Substitutions in a nanobody against a helical surface of a Massilia protein

A binder at this site has to satisfy two kinds of chemistry at once. The target presents a surface built from helices, on which small alanines and greasy side chains lie among acidic, basic and histidine residues. A side chain that suits a greasy patch can leave a neighbouring charge unpaired, and one that suits the charge can sit badly against the grease.

The target is a probable zinc-binding domain-containing protein from Massilia, possibly one domain of it.

Target sequence: MDALKKKRGLPPPATALADPRQWSEKSQGSVAASFRTHYTDQAYRCHACRKEALFSAAEQKFVYEVKKTHIDVRRVLCEACWRERRAVQGKIAACEAQWAASKPELALDAAFLSTWRALLLEHHHYGARLNRATSNMLHKLLDRLVEAN

The binder is a nanobody, numbered sequentially along the chain shown.

Starting nanobody: QVQLVESGGGLVQAGGSLTLSCVASGRTYSLQTMGWFRQAPGKEREFVAAIILFNGKTNYADSVKGRFTISRDDAKNTVYLQMNSLKPEETAVYYCAARPVVSTNYNPEKFDYWGQGTQVTVSS

Predicted structure:
């Protein structure tokens, strides 16, 4: 067993051989790419949940060589938070579709409007830009419903 | 997915003051209405005060108007209840509650999340 691997609960960073010929065309033009012979595990802190996360060497190889993601793209969300961000975006799109189809009825539905507003805030928590126009509209509609009581 | 933790309860003499705190954690960005309820022994849980988070509108039970103030600190995900001129009949377990809907319906059955409660005892 390598003596470096025996230390205090932290495994050494794993590596994987890089094959830049498999990268996207844009990535192959990157200055940083001219020096890359391996991927090495990259620790980072998730922007949303603040937990420590790992962009493993094995996943880097898959992402850059198979998925063709640009080599300079950095991870800011952990996998779980990224999946949740995508799920929230889908729910917002569903709210938008329902709104387009049934606006007069939904404008009086406090539960629908509250849900839509909460989804916008959750999406923003995951780093998406807050849709200010929609947020302002929901605020006004909810204000009306609160005042009518 | 949302946890509410009350603090600040205790023993106070009649006419005294007490401040309760409720710290929300978890998916707090989904919360729209927060409030305080209380339950004396052998009685039903009753509404005390509420705040609608997006616009700051407050509502109070008639029995506490002018003496109790609900407020919030959004940076700390915390809601407060300032209780002044306390009466012995206000002895109860006080609960923080929250829901993901903007509403002025303060029926306890409409609230999704509840704290464990904090005991307030007002001695005569």
């Amino acid at each position: 067993m390598d003596a470096l691997k025996k230390k205090r609960g932290l495994p050494p960073p794993a590596t994987a051989l890089a094959d830049p010929r498999q990268w996207s065309e844009k990535s192959q033009g990157s200055v940083a790419a001219s020096f890359r012979t391996h991927y090495t595990d990259q620790a980072y802190r998730c922007h949303a949940c603040r937990k420590e996360a790992l962009f493993s060497a094995a996943e880097q190889k898959f992402v850059y060589e198979v998925k063709k993601t640009h080599i300079d793209v950095r991870r800011v969300l952990c996998e779980a938070c990224w999946r949740e961000r995508r799920a929230v975006q889908g729910k917002i799109a569903a709210c938008e579709a329902q709104w387009a189809a049934s606006k007069p009825e939904l404008a009086l539905d406090a539960a629908f409007l509250s849900t839509w507003r909460a989804l916008l805030l959750e999406h923003h928590h995951y780093g998406a830009r807050l849709n200010r126009a929609t947020s302002n509209m929901l605020h006004k509609l909810l204000d009306r419903l609160v005042e009518a009581n | 997915q949302v946890q509410l933790v009350e603090s600040g309860g205790g023993l106070v003499q009649a006419g005294g003051s007490l401040t309760l705190s409720c710290v929300a954690s978890g998916r707090t960005y989904s919360l729209q209405t927060m409030g305080w309820f209380r339950q004396a022994p052998g009685k039903e849980r009753e509404f005390v005060a509420a705040i609608i988070l997006f616009n700051g509108k407050t509502n109070y039970a008639d029995s506490v108007k002018g003496r109790f103030t609900i407020s919030r600190d959004d940076a700390k995900n915390t809601v407060y209840l300032q209780m002044n001129s306390l009466k012995p009949e206000e002895t109860a377990v006080y609960y923080c509650a929250a829901r993901p809907v903007v509403s002025t319906n303060y029926n306890p059955e409409k609230f999704d999340y509840w704290g464990q409660g904090t005991q307030v005892t007002v001695s005569s």

Every structure and every outcome described here is computed; none has been measured.

In the starting model, the first binding loop (CDR1) places Arg27 in a salt bridge with target Glu122, Tyr29 against target Glu122 and His125, and Gln32 in a hydrogen bond with target Arg117. From the second loop (CDR2), Phe54 lies against target Arg117, His139, Leu142 and Asp143, while Asn55 hydrogen-bonds to Asp143, and Ile52 and Lys57 both rest on target Val146. In the third loop (CDR3), Val101 meets target Ala111, and Val102 touches target Leu142 while its backbone hydrogen-bonds to Ser114. This nanobody is the first incumbent.

The first candidate, p.Tyr29Gln/p.Phe54Val/p.Val101Tyr, is expected to reduce affinity greatly, so the incumbent stays. It alters all three loops, and the model settles on no trustworthy placement for any of the new side chains. Valine is shorter than phenylalanine and has no ring, so it may cover less of the surface around target Leu142, though the three effects cannot be separated.

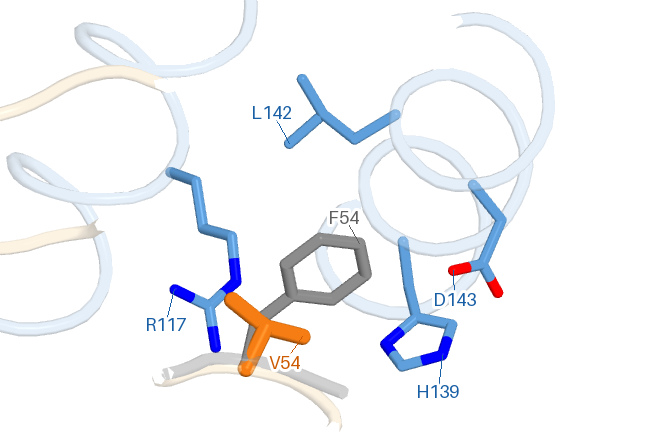
Close-up of p.Phe54Val laid onto the earlier design's pose, with the old side chain gray, the new one orange and target Arg117, His139, Leu142 and Asp143 blue. The close-ups each come from a single predicted structure, whose polar contacts are dashed; the description keeps to bonds found in a majority of the models.

Next, p.Tyr29Pro/p.Val101Gly is strongly disfavored by the calculation, and the incumbent is retained. Tyr29 had lain against target Glu122 and His125, and Val101 against target Ala111; neither replacement is placed with confidence. Glycine has no side chain to offer the alanine, which may be part of the loss.

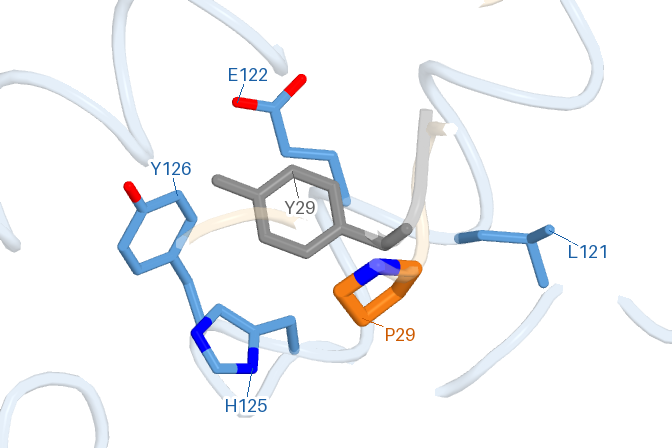
Close-up of p.Tyr29Pro with target Leu121, Glu122, His125 and Tyr126.

For p.Arg27His/p.Val102Met, a large loss is predicted, and the incumbent is unchanged. Arg27 supplies the salt bridge to target Glu122, and Val102 the contact with target Leu142. Histidine is only partly charged near neutral pH, so it may pair less well with the glutamate. The new contacts are too uncertain to show whether this or the longer methionine matters more.

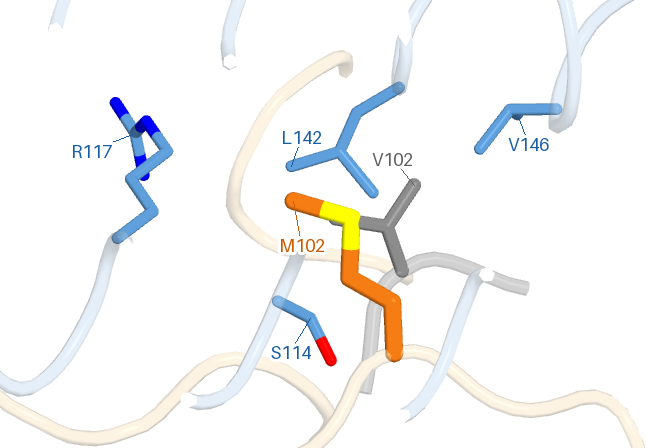
Close-up of p.Val102Met with target Ser114, Arg117, Leu142 and Val146.

The candidate p.Tyr29Lys/p.Phe54Ser is also expected to reduce affinity greatly and is set aside. Again the model gives no reliable position for either side chain. Serine is small and polar, and probably a poor substitute for phenylalanine beside target Leu142. Lysine could in principle pair with target Glu122, but no such contact can be read from the model.

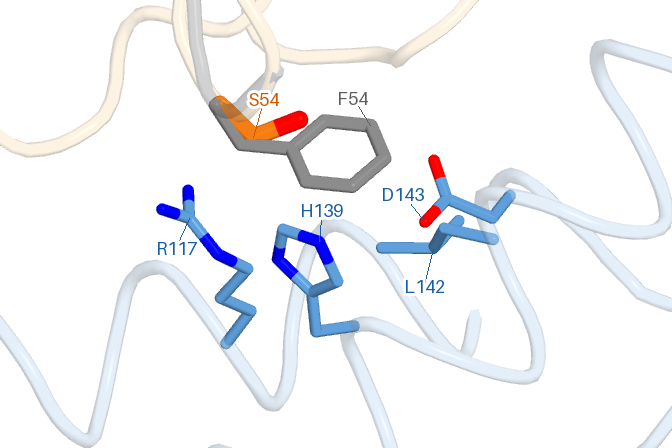
Close-up of p.Phe54Ser laid onto the earlier design's pose, with target Arg117, His139, Leu142 and Asp143.

With p.Phe54Leu/p.Val102Ala, a gain is predicted, and this candidate becomes the incumbent. Leu54 keeps all four of phenylalanine's neighbours, target Arg117, His139, Leu142 and Asp143, and its backbone adds a hydrogen bond to His139. Ala102 gives up the contact with Leu142 but retains its backbone hydrogen bond to Ser114. The added hydrogen bond may help, although the two substitutions are not tested apart.

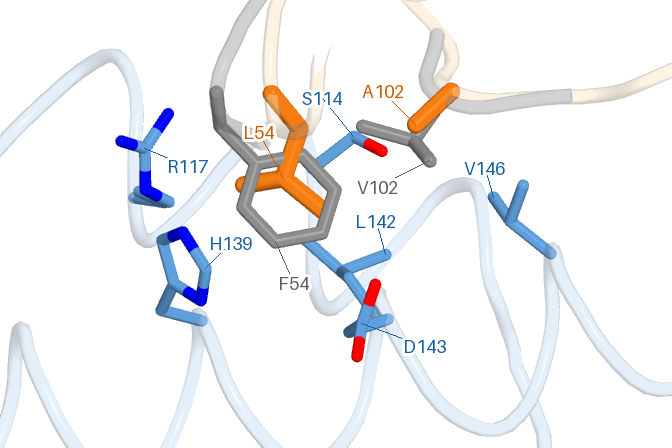
Close-up of p.Phe54Leu and p.Val102Ala with target Ser114, Arg117, His139, Leu142, Asp143 and Val146.

On this new background, p.Ile52His/p.Leu54Trp is heavily disfavored by the calculation, and the incumbent holds. Both residues belong to the second loop, where Ile52 lies on target Val146 and Leu54 on its group of four. Neither newcomer is placed confidently. Tryptophan is much larger than leucine and may not fit this version of the interface.

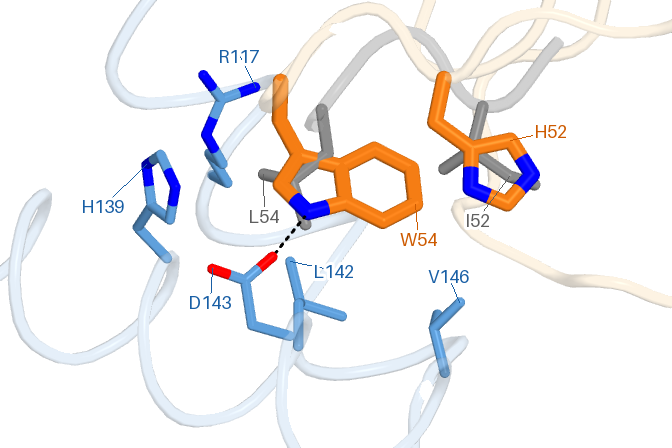
Close-up of p.Leu54Trp and p.Ile52His with target Arg117, His139, Leu142, Asp143 and Val146.

The pair p.Leu54Trp/p.Pro100Lys brings another large predicted loss and is not carried forward. Pro100, in the third loop, makes only slight contact with target Ser114, so there is little there to lose. The bulk of tryptophan may again be the difficulty, but the model leaves both side chains unresolved.

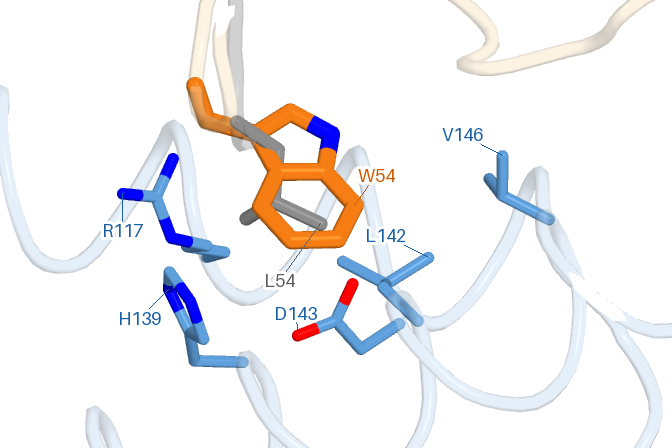
Close-up of p.Leu54Trp with target Arg117, His139, Leu142, Asp143 and Val146.

By contrast, p.Tyr29Leu/p.Pro100Lys is expected to enhance affinity, and it replaces the incumbent. Leu29 lies against target Glu122 and His125 just as tyrosine did, and Lys100 grazes Ser114 much as proline did. The listed contacts therefore do not explain the gain, nor do they show which substitution provides it.

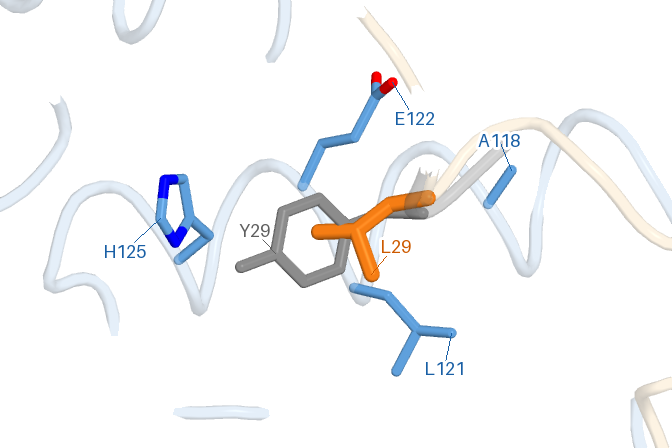
Close-up of p.Tyr29Leu with target Ala118, Leu121, Glu122 and His125.

Tryptophan returns in p.Met34Val/p.Leu54Trp/p.Lys110Asn, for which the calculation expects much weaker binding; the incumbent remains. Met34 and Lys110 have no steady contact with the target, so any effect they have would be indirect. No new side chain is placed reliably, and the contacts do not identify the cause.

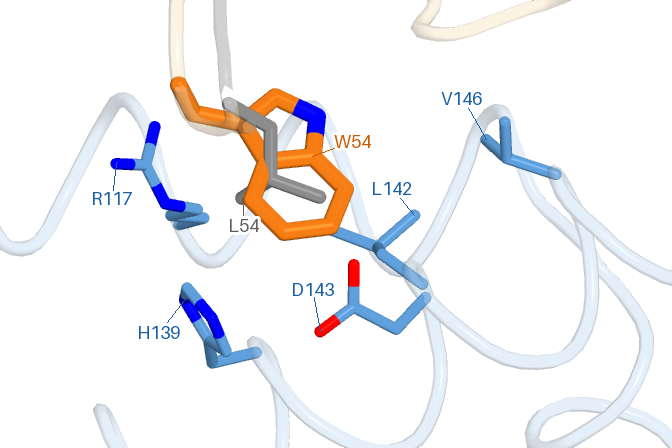
Close-up of p.Leu54Trp with target Arg117, His139, Leu142, Asp143 and Val146.

In p.Ile52His/p.Leu54Trp/p.Thr104Ala, the outcome is a predicted gain, and the candidate becomes the new incumbent. Trp54 now lies against target Arg117, His139, Leu142 and Val146 and hydrogen-bonds to Asp143. His52 keeps isoleucine's contact with Val146, and Ala104, in the third loop, rests on Val146 where threonine only grazed it. Gln32 also gains a hydrogen bond to the backbone of Ser114. A large aromatic side chain that can also hydrogen-bond suits this mixed surface, which may underlie the gain, but the three substitutions arrive together.

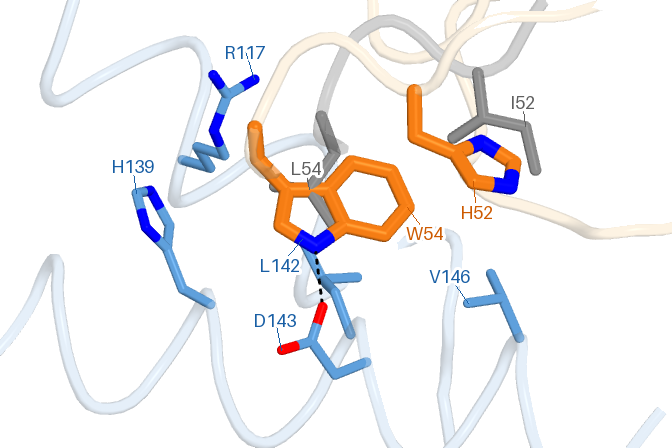
Close-up of p.Leu54Trp and p.Ile52His with target Arg117, His139, Leu142, Asp143 and Val146.

The candidate p.Lys57Ile/p.Ser103Asp is predicted to lose much affinity, and the incumbent stands. Here the model does place the new residues. In the incumbent, Lys57 forms a salt bridge with target Glu147; Ile57 merely lies against Glu147 and Val146. Asp103 moves from a slight touch on Val146 to contact with Ala110. Losing the positive charge beside the glutamate is a likely contributor.

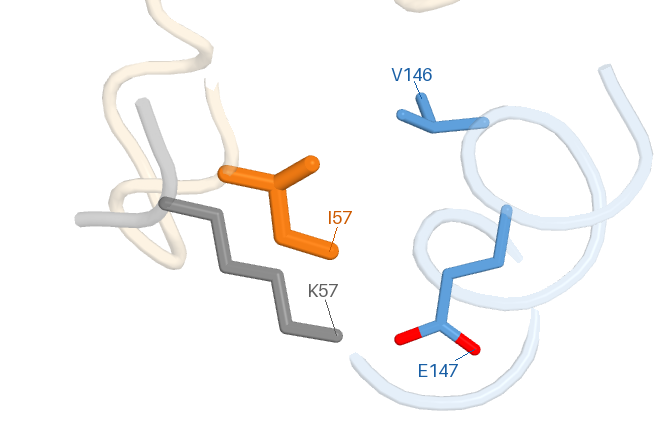
Close-up of p.Lys57Ile with target Val146 and Glu147.

For p.Ser30Met/p.Val101Arg, the calculation again forecasts a large loss, with no change of incumbent. Ser30 only brushes target Ala118, whereas Val101 sits against Ala110 and Ala111. A long, charged arginine is probably ill-suited to those small, greasy neighbours, although neither new side chain is confidently placed.

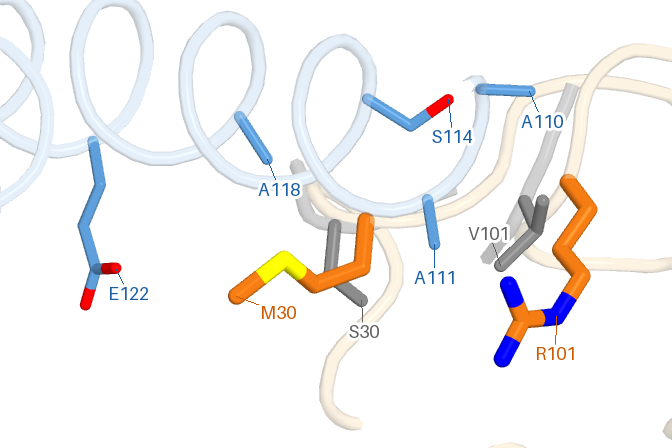
Close-up of p.Val101Arg and p.Ser30Met with target Ala110, Ala111, Ser114, Ala118 and Glu122.

The triple p.Ser30Asp/p.Leu53Ile/p.Ala102Ile is strongly disfavored too, and the incumbent is kept. Ser30 and Leu53 make only light contact, with target Ala118 and Arg117 respectively, while Ala102 offers its backbone to Ser114. The bulkier isoleucine may disturb that close approach, but the model resolves none of the three.

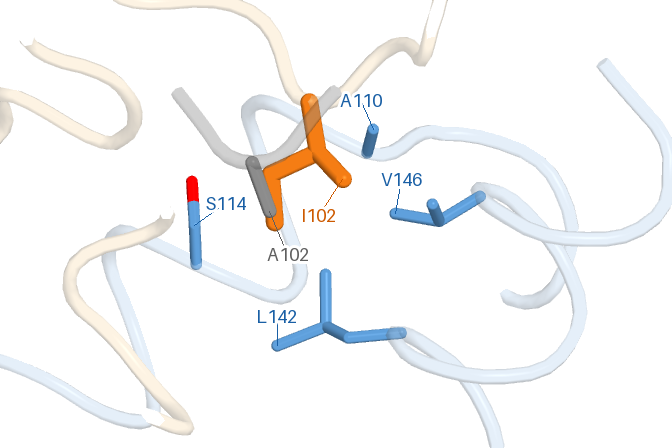
Close-up of p.Ala102Ile with target Ala110, Ser114, Leu142 and Val146.

With p.Ser30Asp/p.Ser103Arg/p.Ala104Leu, affinity is expected to fall sharply, and the incumbent survives. Ser103 barely meets target Val146, and Ala104 rests on the same residue. Leucine's extra size may crowd that spot; the uncertain placements leave the shares of the other two open.

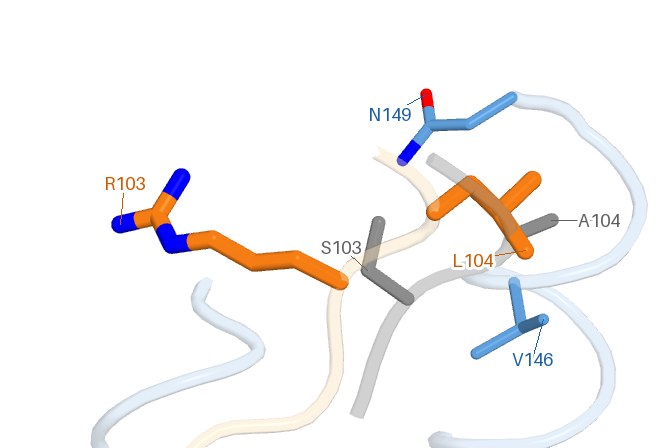
Close-up of p.Ala104Leu and p.Ser103Arg with target Val146 and Asn149.

A further candidate, p.Trp54Asp/p.Ala104Leu, carries a large predicted loss and is rejected. Aspartate removes the broad aromatic surface and brings a negative charge towards target Asp143, where repulsion is plausible. Its position is not modelled confidently, and Leu104 is present as well.

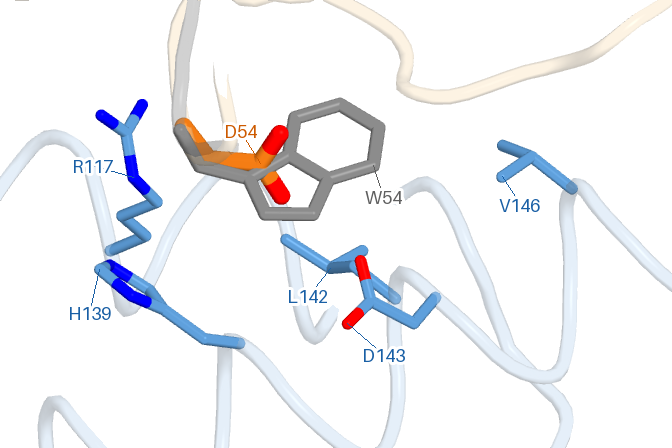
Close-up of p.Trp54Asp laid onto the earlier design's pose, with target Arg117, His139, Leu142, Asp143 and Val146.

The last candidate, p.Trp54Phe/p.Val101Ile, is expected to reduce affinity greatly, so the incumbent is not displaced. Phe54 still lies against target Arg117, His139, Leu142, Asp143 and Val146, but tryptophan's hydrogen bond to Asp143 is gone, which may account for part of the loss. Ile101 keeps valine's contacts with Ala110 and Ala111, while Leu29 loses its contact with Leu121.

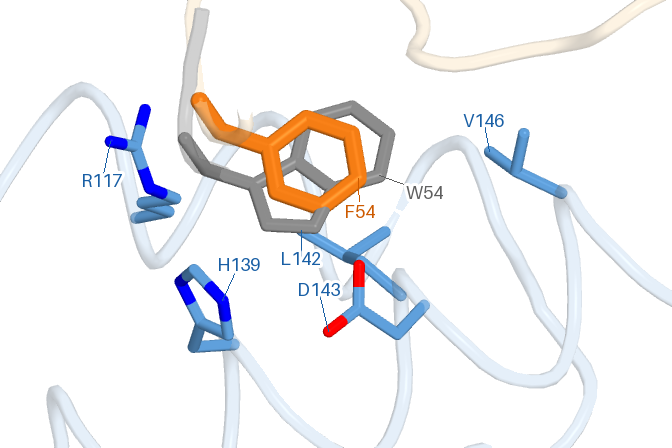
Close-up of p.Trp54Phe with target Arg117, His139, Leu142, Asp143 and Val146.

The best design overall is therefore the one that introduces His52, Trp54 and Ala104 together, on top of Leu29, Lys100 and Ala102. It is predicted to be far better than the starting nanobody, with moderate confidence in its interface.

Final nanobody: QVQLVESGGGLVQAGGSLTLSCVASGRTLSLQTMGWFRQAPGKEREFVAAIHLWNGKTNYADSVKGRFTISRDDAKNTVYLQMNSLKPEETAVYYCAARKVASANYNPEKFDYWGQGTQVTVSS

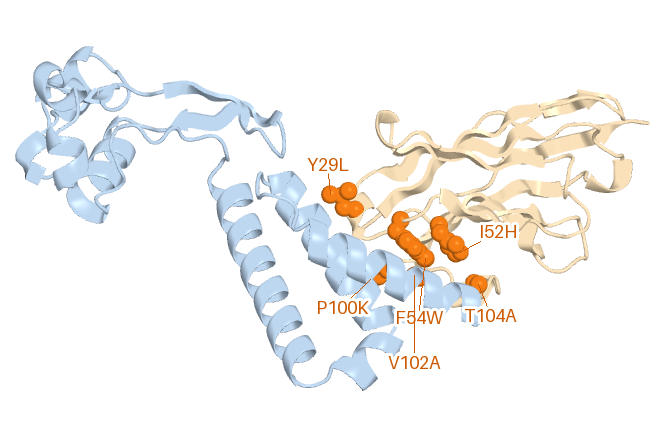
The whole final complex, with the target pale blue, the binder pale orange and the side chains that differ from the start shown as orange spheres.

Taken together, the predictions favor a binder that covers the greasy patches while answering the charges around them. Since every candidate combines substitutions, these preferences belong to combinations rather than to proven single effects. Position 54 is central. Tryptophan is favored there beside target Leu142 and Asp143, but only in the company of His52 and Ala104 on the later background; three earlier combinations containing it fail. Valine, serine and aspartate all appear in losing candidates, and phenylalanine does not hold its own once tryptophan is established.

At position 29, leucine is favored next to target Glu122 and His125, whereas glutamine, proline and lysine accompany losses. Position 101 appears to want valine against target Ala110 and Ala111, since tyrosine, glycine, arginine and even isoleucine all occur in weaker candidates. Small alanines are favored at 102, where the backbone meets Ser114, and at 104, beside Val146; bulkier replacements for them are best avoided.

The charges deserve equal care. The predictions favor keeping Arg27 opposite target Glu122 and Lys57 opposite Glu147. Gln32 and Asn55 are never varied, but their modelled hydrogen bonds, to Arg117 and Ser114 and to Asp143 respectively, argue for leaving them alone. Changes at Ser30 and Ser103 occur only in losing candidates, so they offer no encouragement, though neither position is tested alone.